Biochemist: The target is D,D-heptose 1,7-bisphosphate phosphatase from a Saprospiraceae bacterium: MKKQISIFLDRDGIINQQIENDYVKSIPEFVFRPDFLSEIQYLANSSNFIIVVTNQQGIGKKRMTQEALQKIHDYMVSETIAVGGRIDAVYHCPHLIDQNCNCRKPKTGMIEQAFKDFPKLKQDILIMIGDSPGDIEAAKSAGLISVGMIKYKNDNRFQDINPDYIIESLAQLRTEVLPAILNN

The starting binder is a nanobody: QVQLVESGGGLVQAGGSLRLSCAASESIDDFRFIGWFRQAPGPEREFVATIVWILGKTYYRNSVKGRFTISRDNAKNTVYLQMNNMKPEDTAVYYCAAILSSSRNRGKGYDYWGQGTQVTVSS

Where does it sit, numbering each chain sequentially?

Structural biologist: It covers target helices and loops, from Asn45 and Asn48 across Asp74, Val77, Ile81, Arg86 and Asp88 to Asp117 and Phe118. These structures and binding outcomes, however believable, are computed rather than measured.

Biochemist: What does the first step, I54K/L55F in CDR2, do?

Structural biologist: Predicted affinity rises, making this the working design. Binder Ile54 lies against target Asp117 and Phe118, whereas Lys54 keeps the Asp117 contact and hydrogen-bonds to its backbone. Binder Leu55 reaches only Asp117; the larger Phe55 also meets Phe118. Either the bond or the aromatic packing could help.

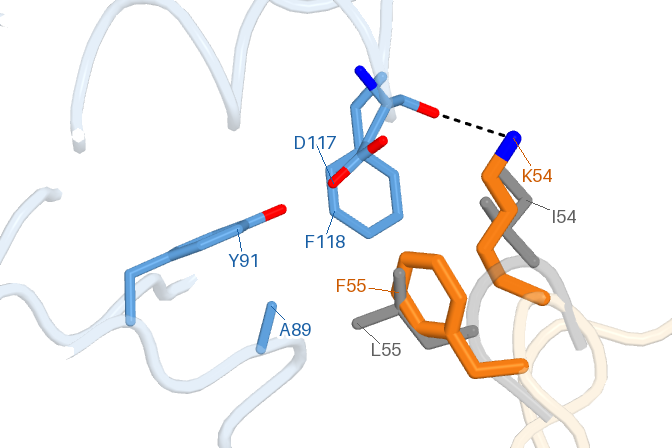
I54K/L55F near target Asp117 and Phe118, with old side chains gray, new ones orange and target residues blue. Throughout, dashed lines are the polar contacts of just the one model drawn; the text goes by what most predictions agree on, which may be fewer bonds.

Biochemist: And V52D/Y59D, also in CDR2?

Structural biologist: It ranks far worse, with no reliable placement. Binder Val52 grazes target Asp88, and binder Tyr59 rests on target Asp74 and Val77. Both new carboxylates would face acidic residues, so repulsion is plausible.

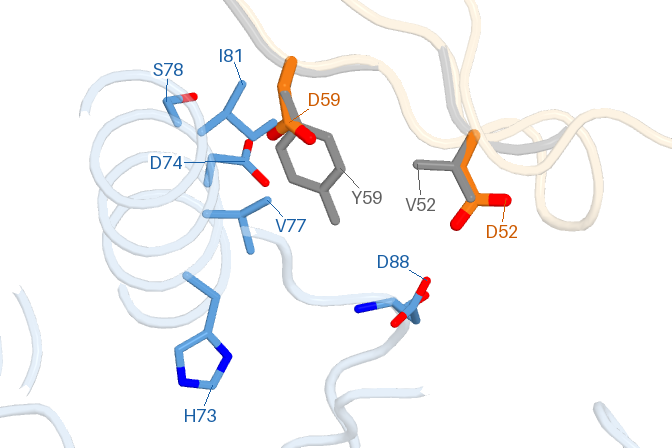
V52D/Y59D near target Asp74, Val77 and Asp88.

Biochemist: What about T50D/G109M, in CDR2 and CDR3?

Structural biologist: Predicted affinity falls sharply, and no convincing complex forms. Binder Thr50 and Gly109 only brush target Ile81 and Asn45, respectively. Charge beside a hydrophobic residue, or bulk replacing glycine, may be responsible.

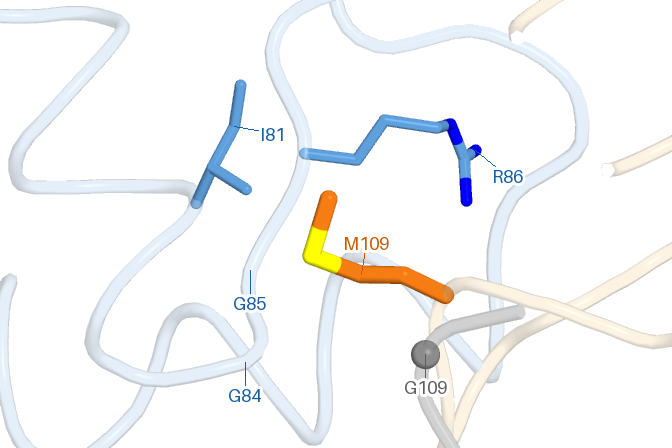
G109M with target Ile81, Gly84, Gly85 and Arg86.

Biochemist: How does R32E/F33L/Y59G, spanning CDR1 and CDR2, fare?

Structural biologist: It badly underperforms in silico, leaving the pose uncertain. Binder Arg32 hydrogen-bonds to target Asn48 and pairs with Asp88, which glutamate would probably repel. The binder also gives up the packing rings of Phe33 and Tyr59, so the blame cannot be assigned.

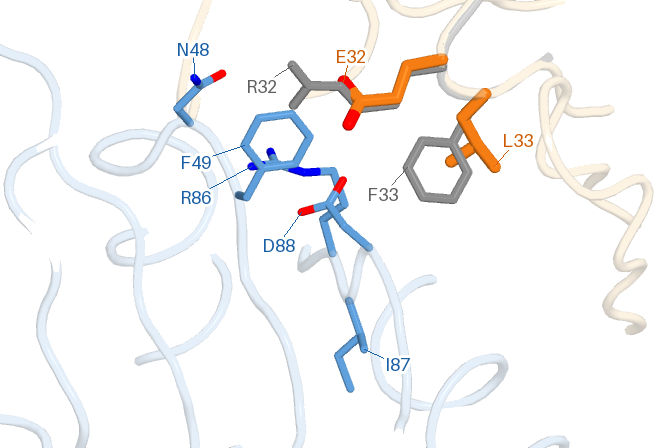
R32E/F33L near target Asn48, Phe49, Arg86 and Asp88.

Biochemist: And W53I/R104D, in CDR2 and CDR3?

Structural biologist: This is computed to be favorable and carries forward. Neither residue at binder position 53 makes lasting contact, and Asp104 drops Arg104's contacts with target Gln4 and Ser46. Elsewhere, binder Phe55 gains target Ala89, and the binder's Ser101 backbone bonds to target Lys120, so the benefit may be indirect.

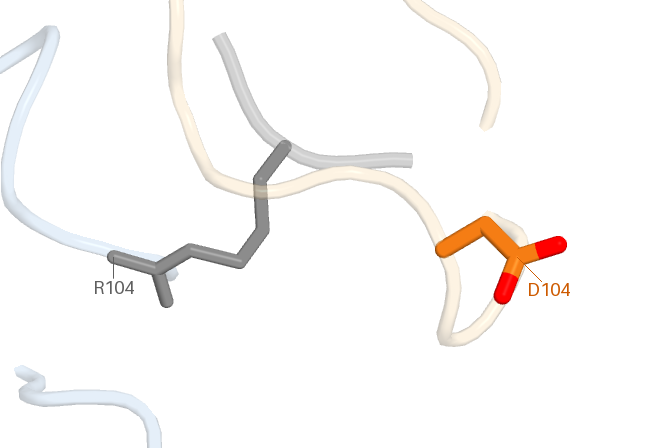
R104D on the binder.

Biochemist: What comes of F55L/Y59F/S102A, in the same loops?

Structural biologist: It is expected to be a weaker binder. Its Leu55 loses target Ala89, while its Phe59, lacking the hydroxyl, keeps target Val77 but trades Asp74 and Ile81 for Val90. Binder Ala102 loses a faint contact. The salt bridge from binder Lys57 to target Asp74 also disappears, suggesting wider loosening around CDR2.

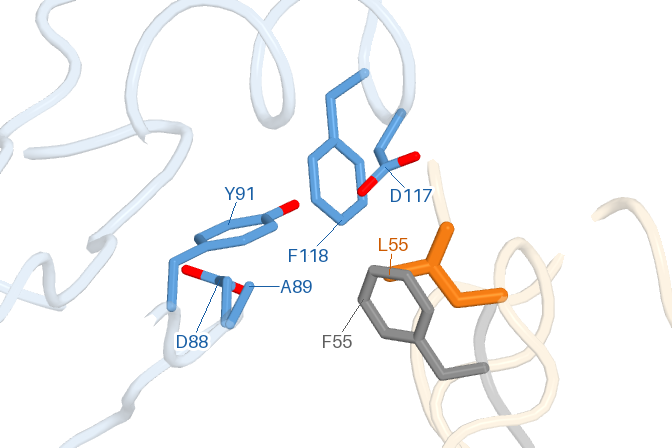
F55L near target Ala89, Asp117 and Phe118.

Biochemist: How about R106P/K108G in CDR3?

Structural biologist: It ranks about the same and is not kept. Binder Arg106 sits near the similarly charged target Lys2, whereas Pro106 lies against target Asn48 and Arg86. A backbone bond to target Asn45 passes from binder Gly107 to Gly108. Gains and losses may cancel.

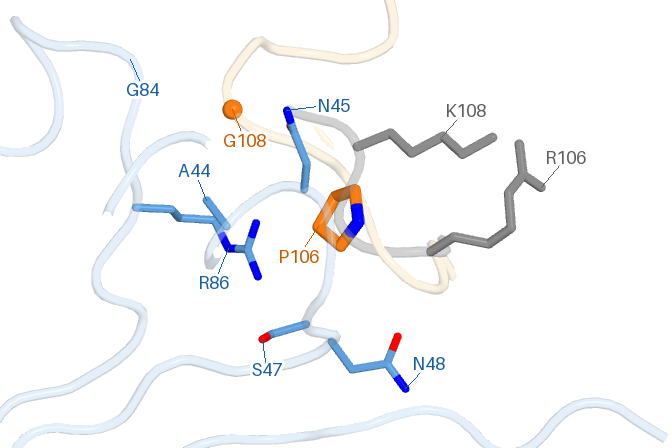
R106P/K108G near target Asn45, Asn48 and Arg86.

Biochemist: And V52R/S101E/R106P, across CDR2 and CDR3?

Structural biologist: This outperforms the working design in silico and replaces it. Where binder Val52 only grazes target Asp88, the longer Arg52 hydrogen-bonds to its backbone, bringing positive charge to an acidic spot. Binder Glu101 loses the bond to target Lys120, and Pro106 removes the like charge near target Lys2. Arg52 is a plausible contributor, but is not isolated.

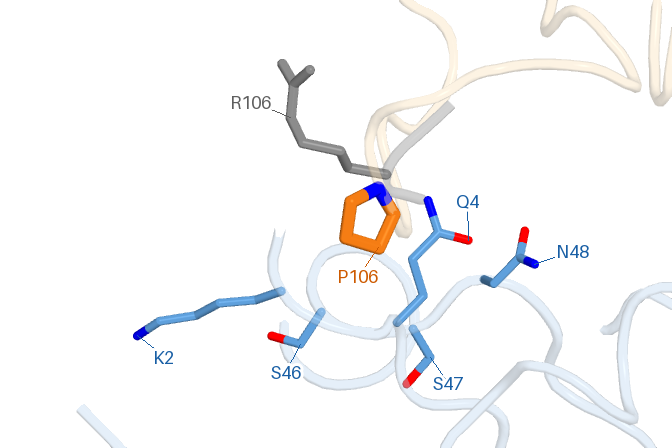
R106P near target Lys2, Gln4 and Asn48.

Biochemist: What does Y59S/P106V do in those loops?

Structural biologist: It is computed to be strongly unfavorable, with no dependable pose. Serine is probably too small to cover target Asp74, Val77 and Ile81 as binder Tyr59 does, though losing proline's rigidity could also matter.

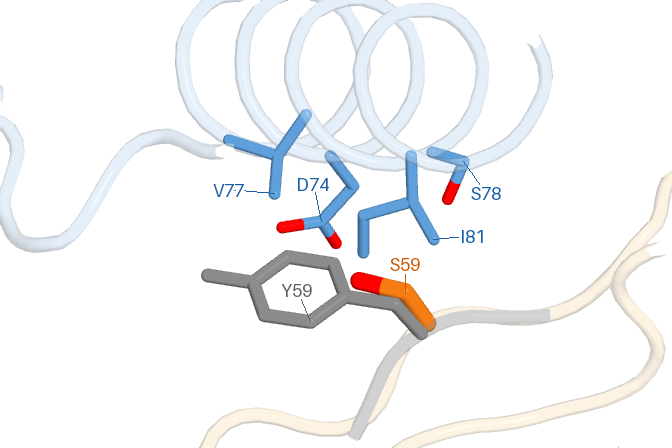
Y59S near target Asp74, Val77, Ser78 and Ile81.

Biochemist: And Y59F/P106E at the same positions?

Structural biologist: Predicted affinity falls steeply, again without a trustworthy placement. The binder keeps its ring at 59 but loses the hydroxyl, while a flexible acid replaces its lightly touching Pro106. Either could be costly.

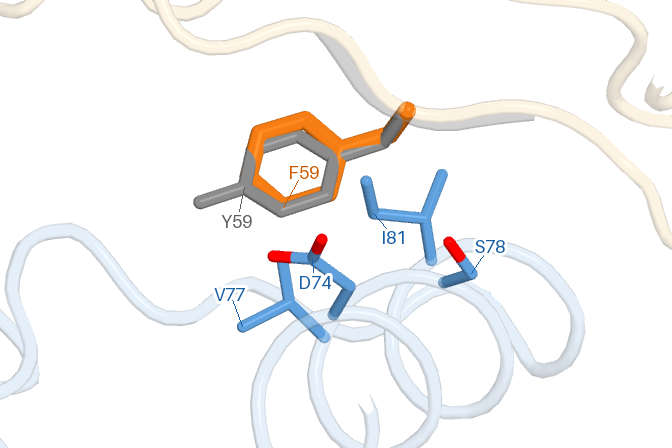
Y59F near target Asp74, Val77, Ser78 and Ile81.

Biochemist: What about P106H/G107T in CDR3?

Structural biologist: Predicted affinity is essentially unchanged, so the working design stays. Both positions lose their light contacts around target Asn45, while binder Lys108 picks up target Ser47 and Arg86, perhaps compensating.

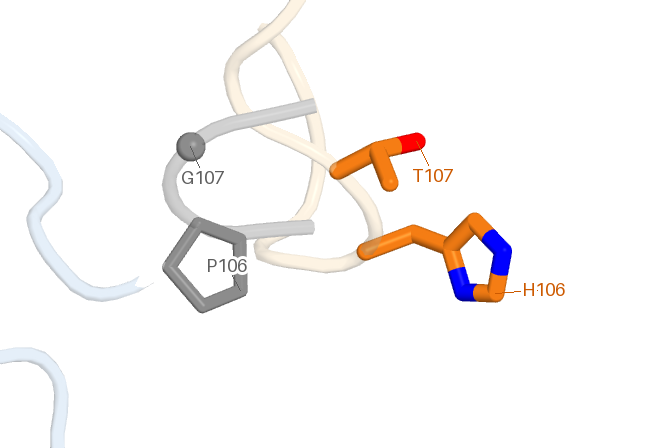
P106H/G107T on the binder.

Biochemist: How does G56D/I99L, in CDR2 and CDR3, turn out?

Structural biologist: It ranks better, and both changes are kept. Binder position 56 has no persistent contact before or after, and Leu99 skims target Arg86 just as Ile99 does. The contacts do not explain this gain.

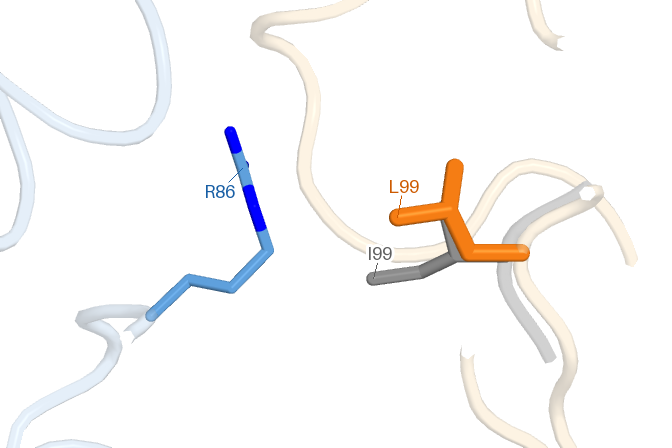
I99L near target Arg86.

Biochemist: And F33M/P106L/G107A, in CDR1 and CDR3?

Structural biologist: A much weaker binder is expected, and its pose shifts. Binder Phe33 lies against target Arg86, but Met33 meets Ile81 instead. Binder Leu106 retains little of proline's packing with target Gln4 and Asn48, and Ala107 loses glycine's backbone bond to target Asn45. Aromatic rings pair well with arginine, so that loss may contribute.

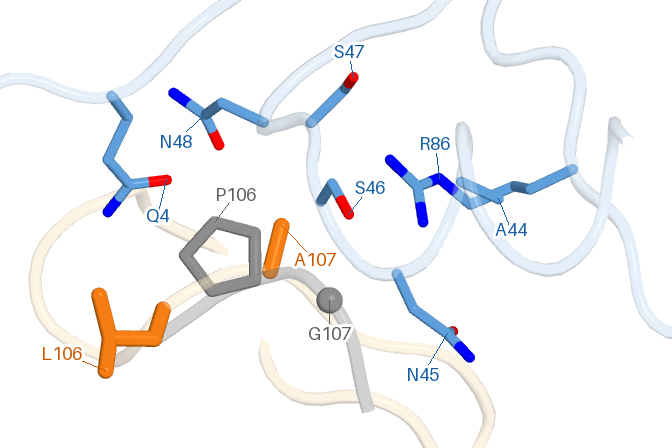
P106L/G107A near target Gln4, Asn45 and Asn48.

Biochemist: What happens with D104R/P106S in CDR3?

Structural biologist: It ranks far worse and docks differently. In the working design, binder Asp104 forms a salt bridge with target Lys120, and binder Pro106 sits against target Gln4 and Asn48. Neither replacement holds a contact, possibly reflecting charge reversal and a looser loop.

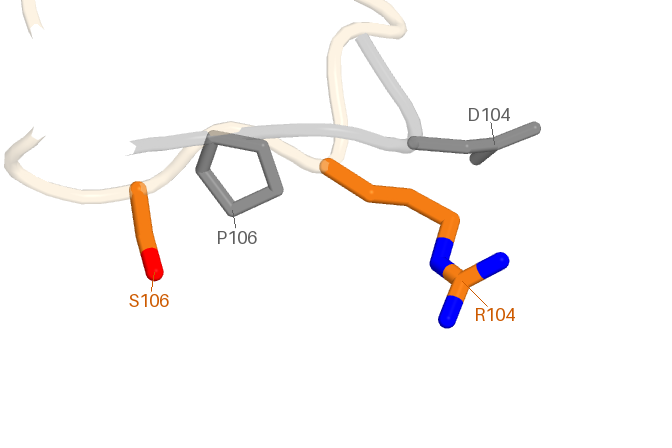
D104R/P106S on the binder.

Biochemist: And R52I/L99I/G107E, in CDR2 and CDR3?

Structural biologist: This step underperforms in silico. Binder Ile52 cannot make arginine's side-chain bond to the target's Asp88 backbone, and binder Glu107 loses the backbone bond to target Asn45. Position 99 still just skims target Arg86. The missing bonds may explain the decline.

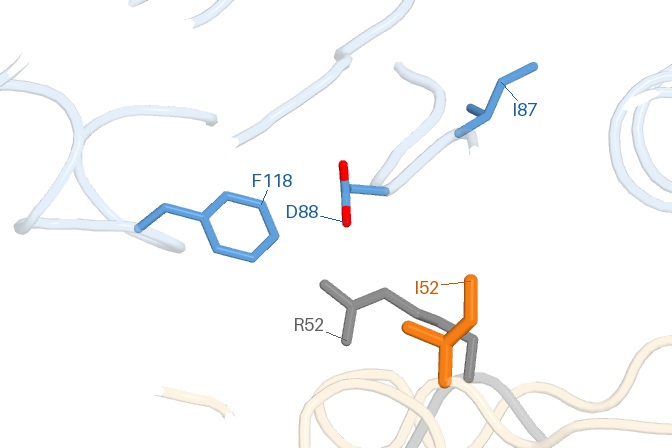
R52I near target Ile87, Asp88 and Phe118.

Biochemist: Which design is best overall?

Structural biologist: The one carrying V52R/W53I/I54K/L55F/G56D/I99L/S101E/R104D/R106P, which ranks far better than the start and has a confidently predicted interface: QVQLVESGGGLVQAGGSLRLSCAASESIDDFRFIGWFRQAPGPEREFVATIRIKFDKTYYRNSVKGRFTISRDNAKNTVYLQMNNMKPEDTAVYYCAALLESSDNPGKGYDYWGQGTQVTVSS

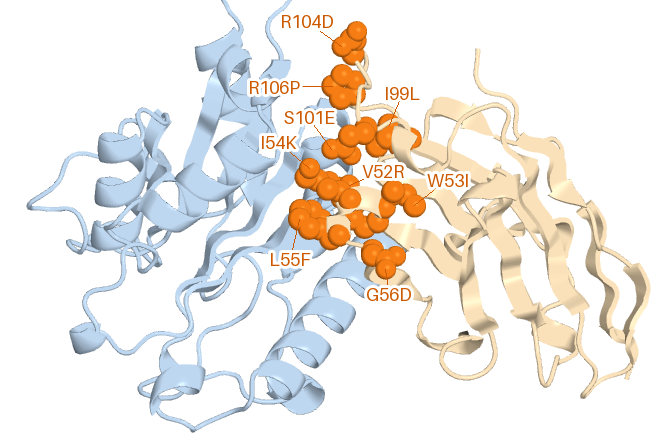
The final complex, with the target pale blue, the binder pale orange and side chains differing from the start as orange spheres.

Biochemist: So what does this target want from a binder?

Structural biologist: The predictions favor positive side chains at its acidic spots: binder Arg32 and Arg52 at target Asp88, Lys57 at target Asp74, and Lys54 at the target's Asp117 backbone. They favor aromatic packing too: binder Phe33 on target Arg86, Phe55 on target Ala89 and Phe118, and Tyr59 along the target helix bearing Val77 and Ile81. In CDR3, they favor Asp104 facing target Lys120, and Pro106 with Gly107 near target Asn48 and Asn45, although histidine with threonine is tolerated there.

They disfavor acids facing target Asp74 or Asp88, and every variant replacing binder Tyr59 ranks worse, even with phenylalanine. Since the changes always come in groups, each single-residue preference remains an inference.